# Editing a minibinder against an axolotl galectin-3-like protein

The target was a galectin-3-like protein from the axolotl, Ambystoma mexicanum, and its sequence may represent a single domain.

Target sequence: MLYFIAVCLLFIKMGSAEEPFRMDFNGGLQPGTLVTVHAVIPENSQRFAIEFHRDPSNIPVHINARFDYTKKLYTICNTMINGKWGTEQETHGNFPFKHGRPSKIDIDCEEEEFKMYVDNKLYLTYKPRTGPLRSIKYLTVMGATTVMVVCAPK

Starting binder, 63 residues: MVDKVLKKFLKAAREQARELHKKGIRVLKGPIRIRAPDGSNVYYLVTIRFDEDDEEKENVKRL

The site centred on the target's strand from Thr145 to Cys151 and the neighbouring surface around His38. In the starting model, the binder's first strand paired with that strand, its helix lay across the adjacent side chains, and its second strand paired with the target's N-terminal segment. All structures and effects here were computed, by modelling interfaces and comparing them, and none was measured.

## 1. Isoleucine 34 to asparagine

Ile34, in the binder's first strand, rested against target Thr146. With asparagine there, predicted affinity fell sharply from that of the starting design. The mutant could not be placed reliably, but a polar amide plausibly made a poor substitute for hydrophobic packing.

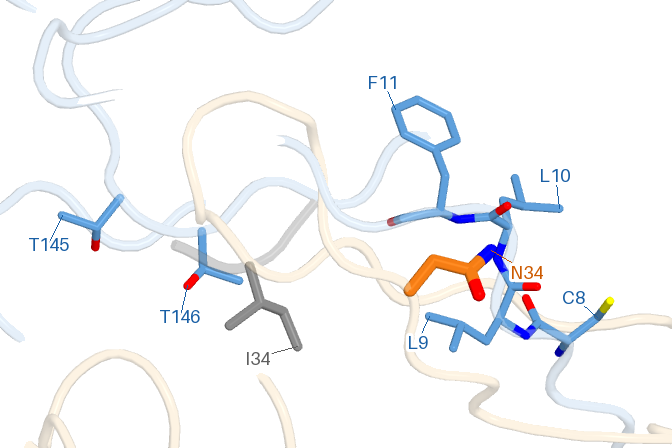
Isoleucine 34 to asparagine, overlaid on the earlier pose near target Thr145 and Thr146, with the old side chain gray, the new one orange and target residues blue. Only one of the repeated predictions is pictured each time, with dashes for its possible hydrogen bonds; the text follows the consensus of the predictions, so the two can differ.

## 2. Leucine 6 to tyrosine, tyrosine 43 to leucine, tyrosine 44 to tryptophan

Leu6 in the helix grazed target Val7. In the second strand, Tyr43 made backbone hydrogen bonds to target Leu10 and Phe11, while Tyr44 lay against target Val7 and Leu9. This mutant was predicted to bind much worse. No dependable pose emerged, so crowding by the larger rings is only a guess.

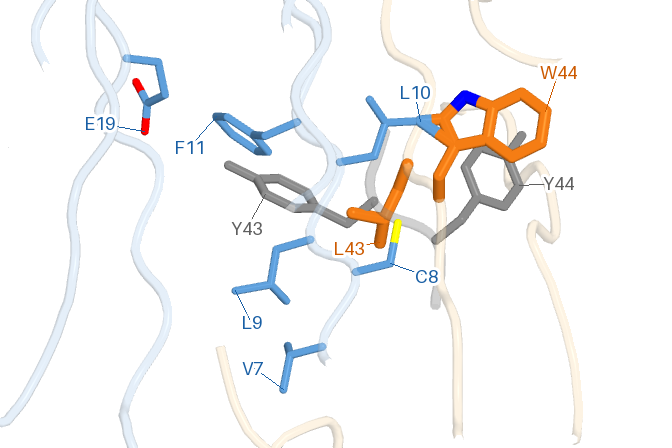
Tyrosine 44 to tryptophan and tyrosine 43 to leucine, beside target Val7, Leu9 and Phe11.

## 3. Tyrosine 44 to threonine

Here Tyr44, the partner of target Val7 and Leu9, was edited alone. Predicted affinity fell steeply, and the binder's position became uncertain. Threonine suits strands, but it probably offered too little surface to replace the ring.

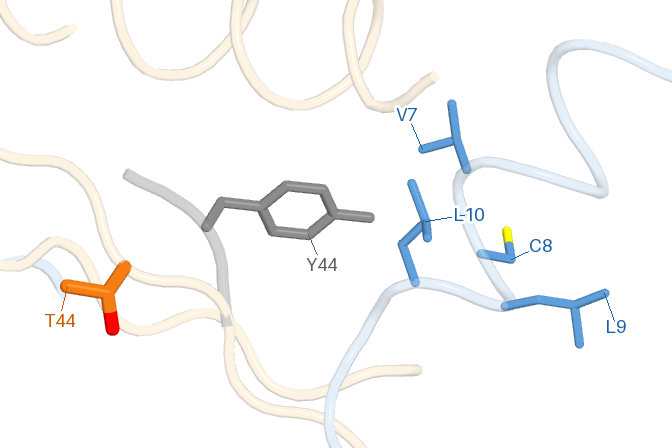
Tyrosine 44 to threonine, near target Val7 and Leu9.

## 4. Leucine 10 to methionine, arginine 35 to tyrosine, tyrosine 43 to arginine

Leu10 in the helix touched target Val7, Arg35 in the first strand paired with target Thr145, and Tyr43 leaned on target Phe11. The combination was predicted to bind worse. Without a trustworthy pose, the loss could not be traced to any contact or edit.

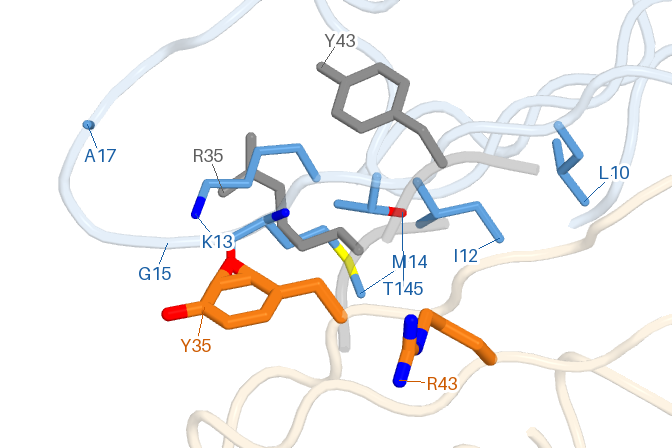
Arginine 35 to tyrosine and tyrosine 43 to arginine, with target Leu10, Lys13 and Thr145.

## 5. Phenylalanine 9 to tyrosine, arginine 35 to tyrosine, threonine 47 to leucine

The helix's Phe9 nestled among target His38, Ala39, Val40, Pro102, Thr146 and Met148. Arg35 and Thr47 made backbone bonds to target Thr145 and Ala6, respectively. A large fall in predicted affinity followed, with no reliable placement. Burying a hydroxyl in Phe9's pocket may have been costly, though that edit was not isolated.

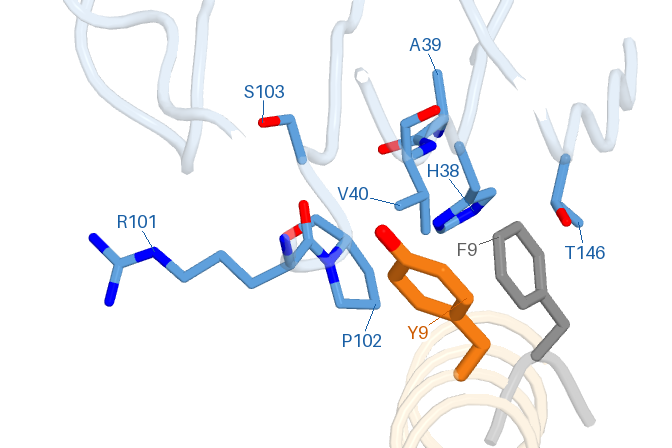
Phenylalanine 9 to tyrosine, overlaid on the earlier pose among target His38, Val40 and Pro102.

## 6. Alanine 13 to serine, glutamate 19 to aspartate, phenylalanine 50 to valine

In the helix, Ala13 touched target Met148 and Glu19 had no lasting partner. Phe50, in the second strand, covered target Met1 and Tyr3. Predicted affinity fell, and the pose was unresolved. Serine and aspartate favor helices less than the residues they replaced, and valine covers less than phenylalanine, so any of them could have contributed.

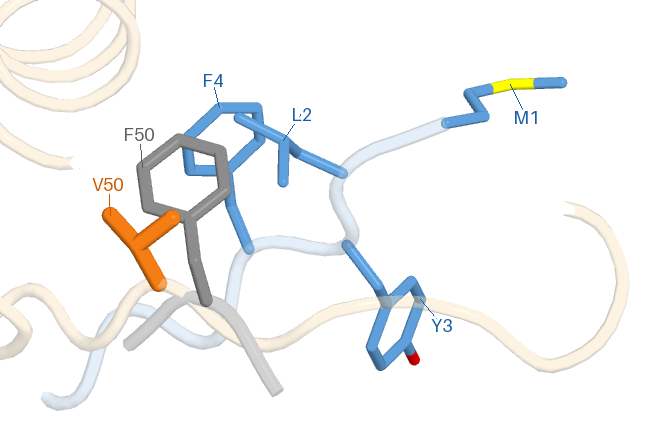
Phenylalanine 50 to valine, beside target Met1 and Tyr3.

## 7. Leucine 10 to lysine

The binder's Leu10 made a hydrophobic contact with target Val7. The lysine mutant was predicted to bind far worse than the starting design, still the running best. It gave no credible pose, perhaps because a charge sat badly in nonpolar surroundings.

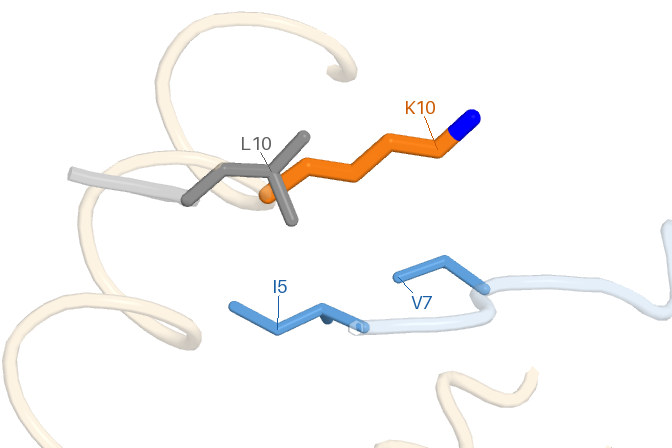
Leucine 10 to lysine, near target Ile5 and Val7.

## 8. Tyrosine 43 to glutamate

Tyr43 lay against target Phe11 and bonded to the backbone of target Leu10 and Phe11. With glutamate, predicted affinity rose sharply, and this mutant became the running best.

Glu43 held no steady target contact. The pose shifted, with binder Arg14 leaving target Tyr3 and Ile5, and binder Phe9 leaving target Ala39. These losses do not explain the gain, although relying less on the target's N-terminal segment may have favored a better-defined arrangement.

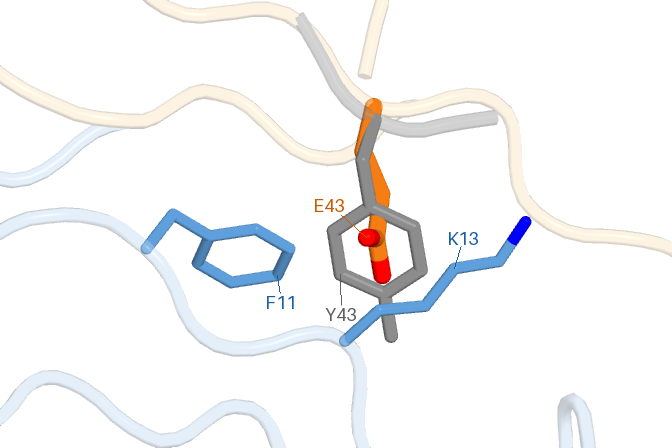
Tyrosine 43 to glutamate near target Phe11 and Lys13, with the old binder overlaid on the new pose.

## 9. Arginine 35 to glutamine

Arg35 touched target Thr145 and shared a backbone hydrogen bond with it. The glutamine mutant was predicted to bind better, so the edit was carried forward alongside Glu43. Gln35 kept both interactions. A shorter, neutral side chain may have been easier to accommodate, but the contacts showed no clear cause.

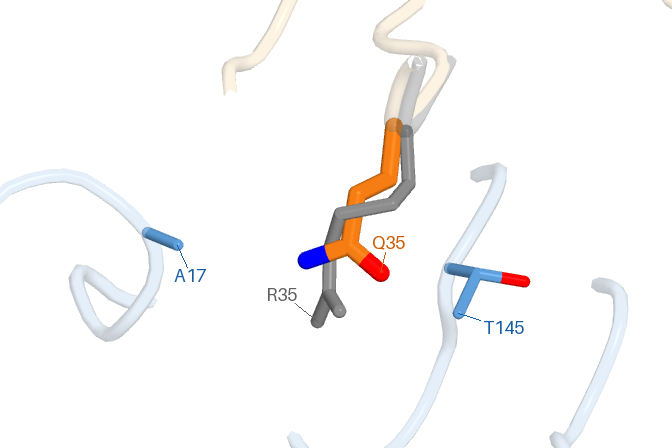
Arginine 35 to glutamine, with target Ala17 and Thr145.

## 10. Leucine 28 to methionine

Leu28, in the first strand, sat against target Val150. Predicted affinity fell a long way with methionine. Met28 still reached Val150, but the binder shifted, bringing its Leu6, Phe9 and Leu10 against target Leu9, Val147 and Val7, respectively. In this background, the flexible side chain may have encouraged a poorer pose despite the added contacts.

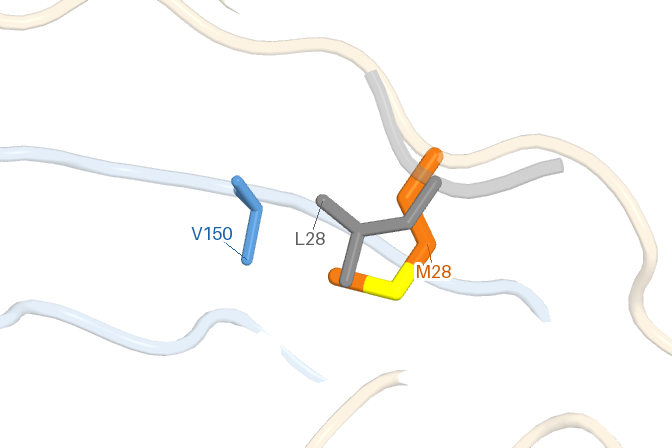
Leucine 28 to methionine at target Val150, with the old binder overlaid on the new pose.

## 11. Leucine 28 to tyrosine

The same leucine, still against target Val150 in the running best, was next exchanged for an aromatic residue. This mutant was predicted to bind much worse and could not be positioned with confidence. The rigid ring was possibly too bulky beside the paired strands.

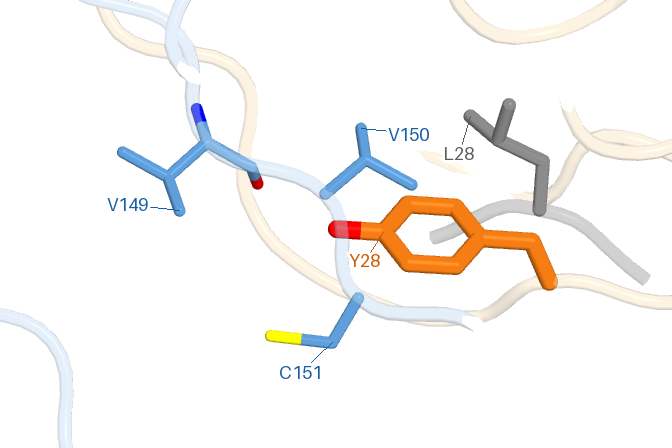
Leucine 28 to tyrosine, overlaid on the earlier pose by target Val149, Val150 and Cys151.

## 12. Glutamine 16 to aspartate

From the helix, Gln16 hydrogen-bonded to target Thr36 and His38. Aspartate lowered predicted affinity. Asp16 kept the His38 bond and traded Thr36 for a salt bridge with target Lys104. The pose also moved: binder Ile25 and Leu28 lost target Pro153 and Val150, while binder Leu6 and Leu10 gained contacts with the target's N-terminal segment. The lost packing may have outweighed the new charge pair.

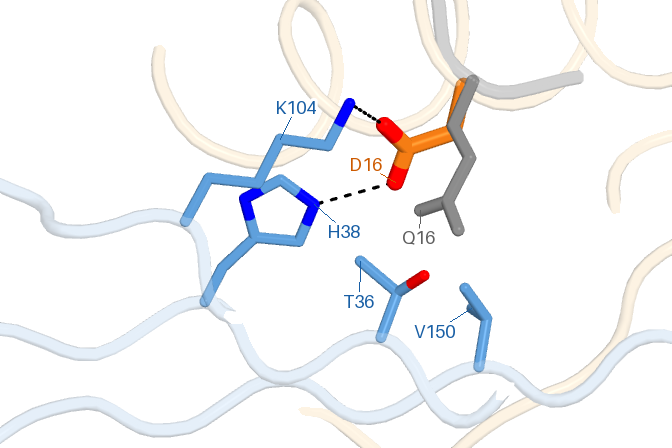
Glutamine 16 to aspartate near target Thr36, His38 and Lys104, with the old binder overlaid on the new pose.

## 13. Glutamine 16 to aspartate, leucine 28 to methionine, glutamate 55 to asparagine

Gln16 bonded to target Thr36 and His38, Leu28 touched target Val150, and Glu55 in the third strand had no regular target partner. Together the edits raised predicted affinity greatly, and all three entered the running best.

Asp16 again engaged target His38 and Lys104, while Met28 now reached both target Val150 and Cys151. Binder Val27 replaced Ile25 against target Pro153, and binder Val5 loosened from target Thr146. The edits at 16 and 28 had each hurt alone, so methionine's reach may have preserved packing in the position that aspartate preferred. Asn55 made no steady contact, but its contribution cannot be excluded.

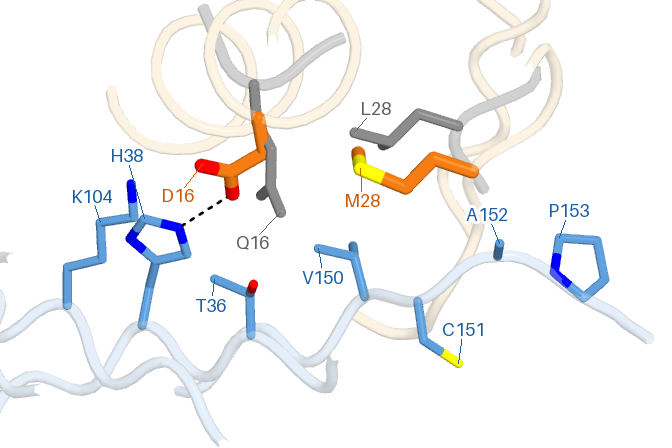
Glutamine 16 to aspartate and leucine 28 to methionine, with target His38, Lys104, Val150 and Cys151.

## 14. Aspartate 16 to asparagine, isoleucine 32 to threonine, valine 46 to alanine

Asp16 engaged target His38 and Lys104, Ile32 in the first strand pressed on target Met148, and Val46 in the second brushed target Met148 and Val150. The mutant was predicted to bind far worse.

Asn16 kept His38 without the salt bridge, Thr32 still touched Met148, and Ala46 had no lasting contact. The pose shifted, breaking contacts from binder residues 27 to 29 to target Cys151 and Pro153. Losing charge and losing hydrophobic bulk could both have mattered.

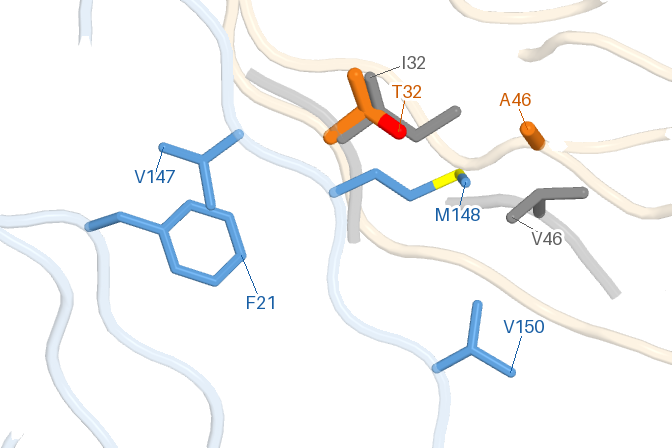
Isoleucine 32 to threonine and valine 46 to alanine, near target Met148 and Val150.

## 15. Arginine 33 to methionine

Arg33, in the first strand, lay on target Phe21, hydrogen-bonded to the backbone of target Glu19 and paired with target Val147. Predicted affinity fell heavily. Met33 kept only the Val147 pairing and touched target Met14, while the shifted binder lost contacts at target Cys151 and Pro153. Arginine probably anchored the pose through a side-chain hydrogen bond that methionine cannot donate.

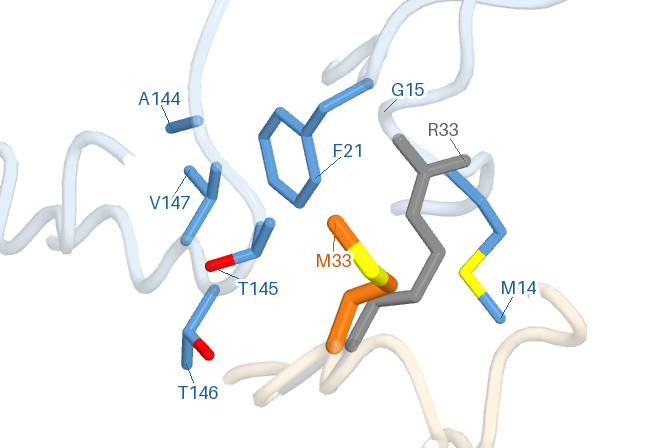
Arginine 33 to methionine near target Met14, Phe21 and Val147, with the old binder overlaid on the new pose.

## 16. Valine 5 to threonine, asparagine 41 to phenylalanine, glutamate 43 to lysine

Val5 in the helix only skimmed target Thr146, and the second strand's Asn41 and Glu43 had no steady partners. The result was a large fall in predicted affinity. Thr5 settled against Thr146 and Phe41 grazed target Glu19 and Thr145, but binder Val27 and Met28 lost target Pro153 and Cys151. Given mutant 8, the charge reversal at 43 is a reasonable but unproven suspect.

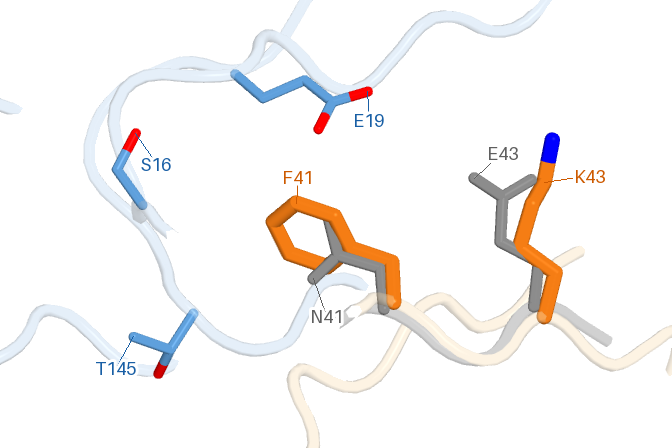
Asparagine 41 to phenylalanine and glutamate 43 to lysine, with target Ser16, Glu19 and Thr145.

## 17. Isoleucine 25 to glutamate, proline 37 to glutamate, lysine 61 to isoleucine

Ile25, in a loop, lightly touched target Ala152. Neither Pro37 in another loop nor Lys61 in the third strand held the target. Predicted affinity was essentially unchanged, and the edits were not kept. Glu25 rested on Ala152 and the other two remained free, suggesting tolerant, peripheral positions.

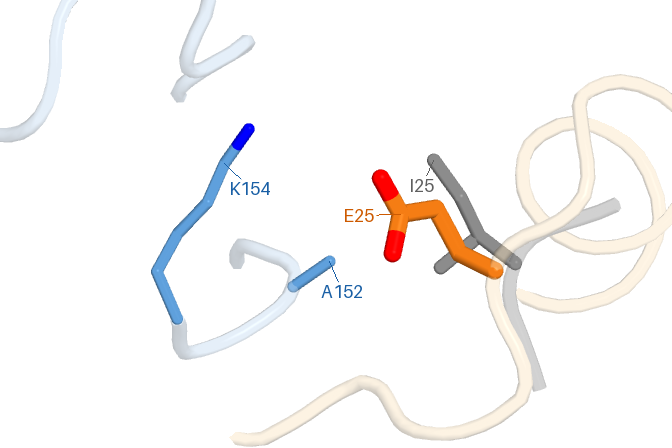
Isoleucine 25 to glutamate, beside target Ala152 and Lys154.

## 18. Valine 5 to threonine, isoleucine 32 to leucine, proline 37 to glutamate

Val5 grazed target Thr146, Ile32 met target Met148, and Pro37 had no partner. This mutant was predicted to bind worse. Thr5 and Leu32 contacted those same residues, and binder Leu20 and Ile25 picked up target Ala152 and Pro153. However, binder residues 27 to 29 lost contacts, including a backbone bond to target Cys151. Beta-branched isoleucine may support the strand better than leucine, though that edit was not tried alone.

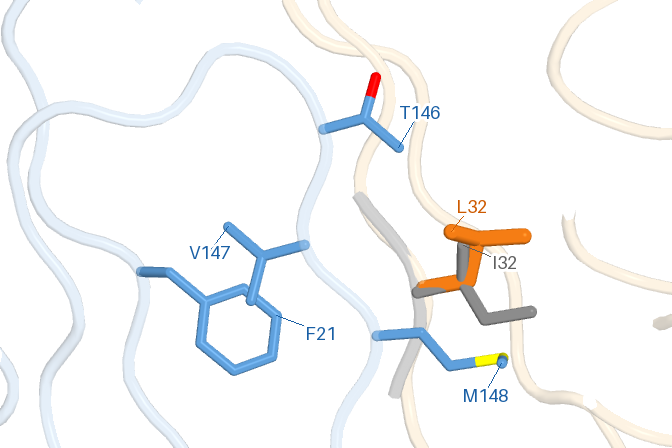
Isoleucine 32 to leucine, near target Thr146 and Met148.

## 19. Alanine 13 to lysine, aspartate 16 to glutamate, isoleucine 32 to methionine

Ala13 and Ile32 both touched target Met148, while Asp16 held target His38 and Lys104. Predicted affinity dropped steeply, leaving no reliable pose. All three side chains grew longer and may have crowded a closely fitted surface.

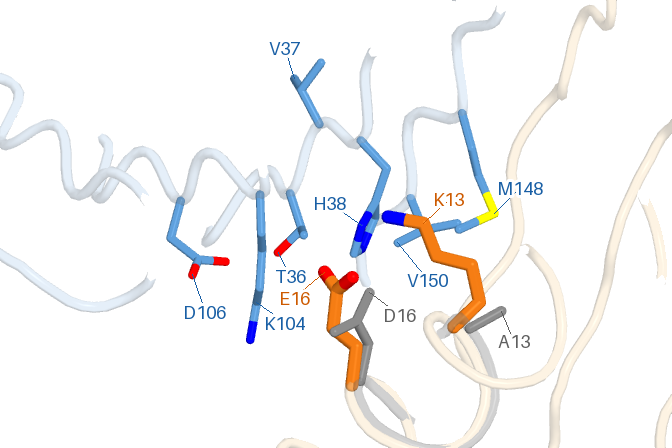
Aspartate 16 to glutamate and alanine 13 to lysine, overlaid on the earlier pose near target His38, Lys104 and Met148.

## The final design and what the predictions favor

Mutant 13 was the overall best, with a confidently modelled interface and far higher predicted affinity than the start. It carried Asp16, Met28, Gln35, Glu43 and Asn55.

Final sequence: MVDKVLKKFLKAAREDARELHKKGIRVMKGPIRIQAPDGSNVEYLVTIRFDEDDNEKENVKRL

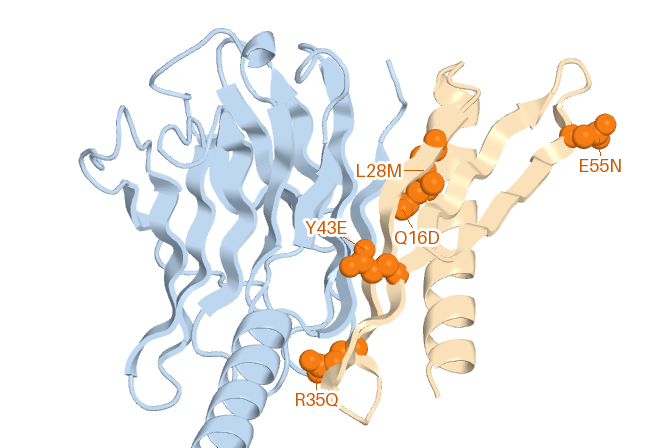
The final complex, with the target pale blue, the binder pale orange and side chains that differ from the start as orange spheres.

The predictions favor a binder that extends the target's sheet, with the backbones of its Lys29, Pro31, Arg33 and Gln35 paired to target Cys151, Val149, Val147 and Thr145. Along that strand, they favor arginine at 33 for target Phe21 and the Glu19 backbone, isoleucine at 32 against target Met148, and glutamine over arginine at 35.

On the helix, they favor phenylalanine at 9 in the pocket by target His38 and Val40, and a small alanine at 13, although these positions, like 32, were only edited in combinations. Aspartate at 16, facing target Lys104, and methionine at 28, over target Val150 and Cys151, were favored only together, with Asn55 also present. Glutamate at 43 was strongly preferred to tyrosine despite having no steady contact.

The changes to avoid, according to the predictions, are a polar residue at 34, a bulky ring at 28 and loss of the arginine at 33. Edits that loosened binder residues 27 to 29 from target Cys151 and Pro153 also repeatedly lowered predicted affinity, even when new contacts formed elsewhere.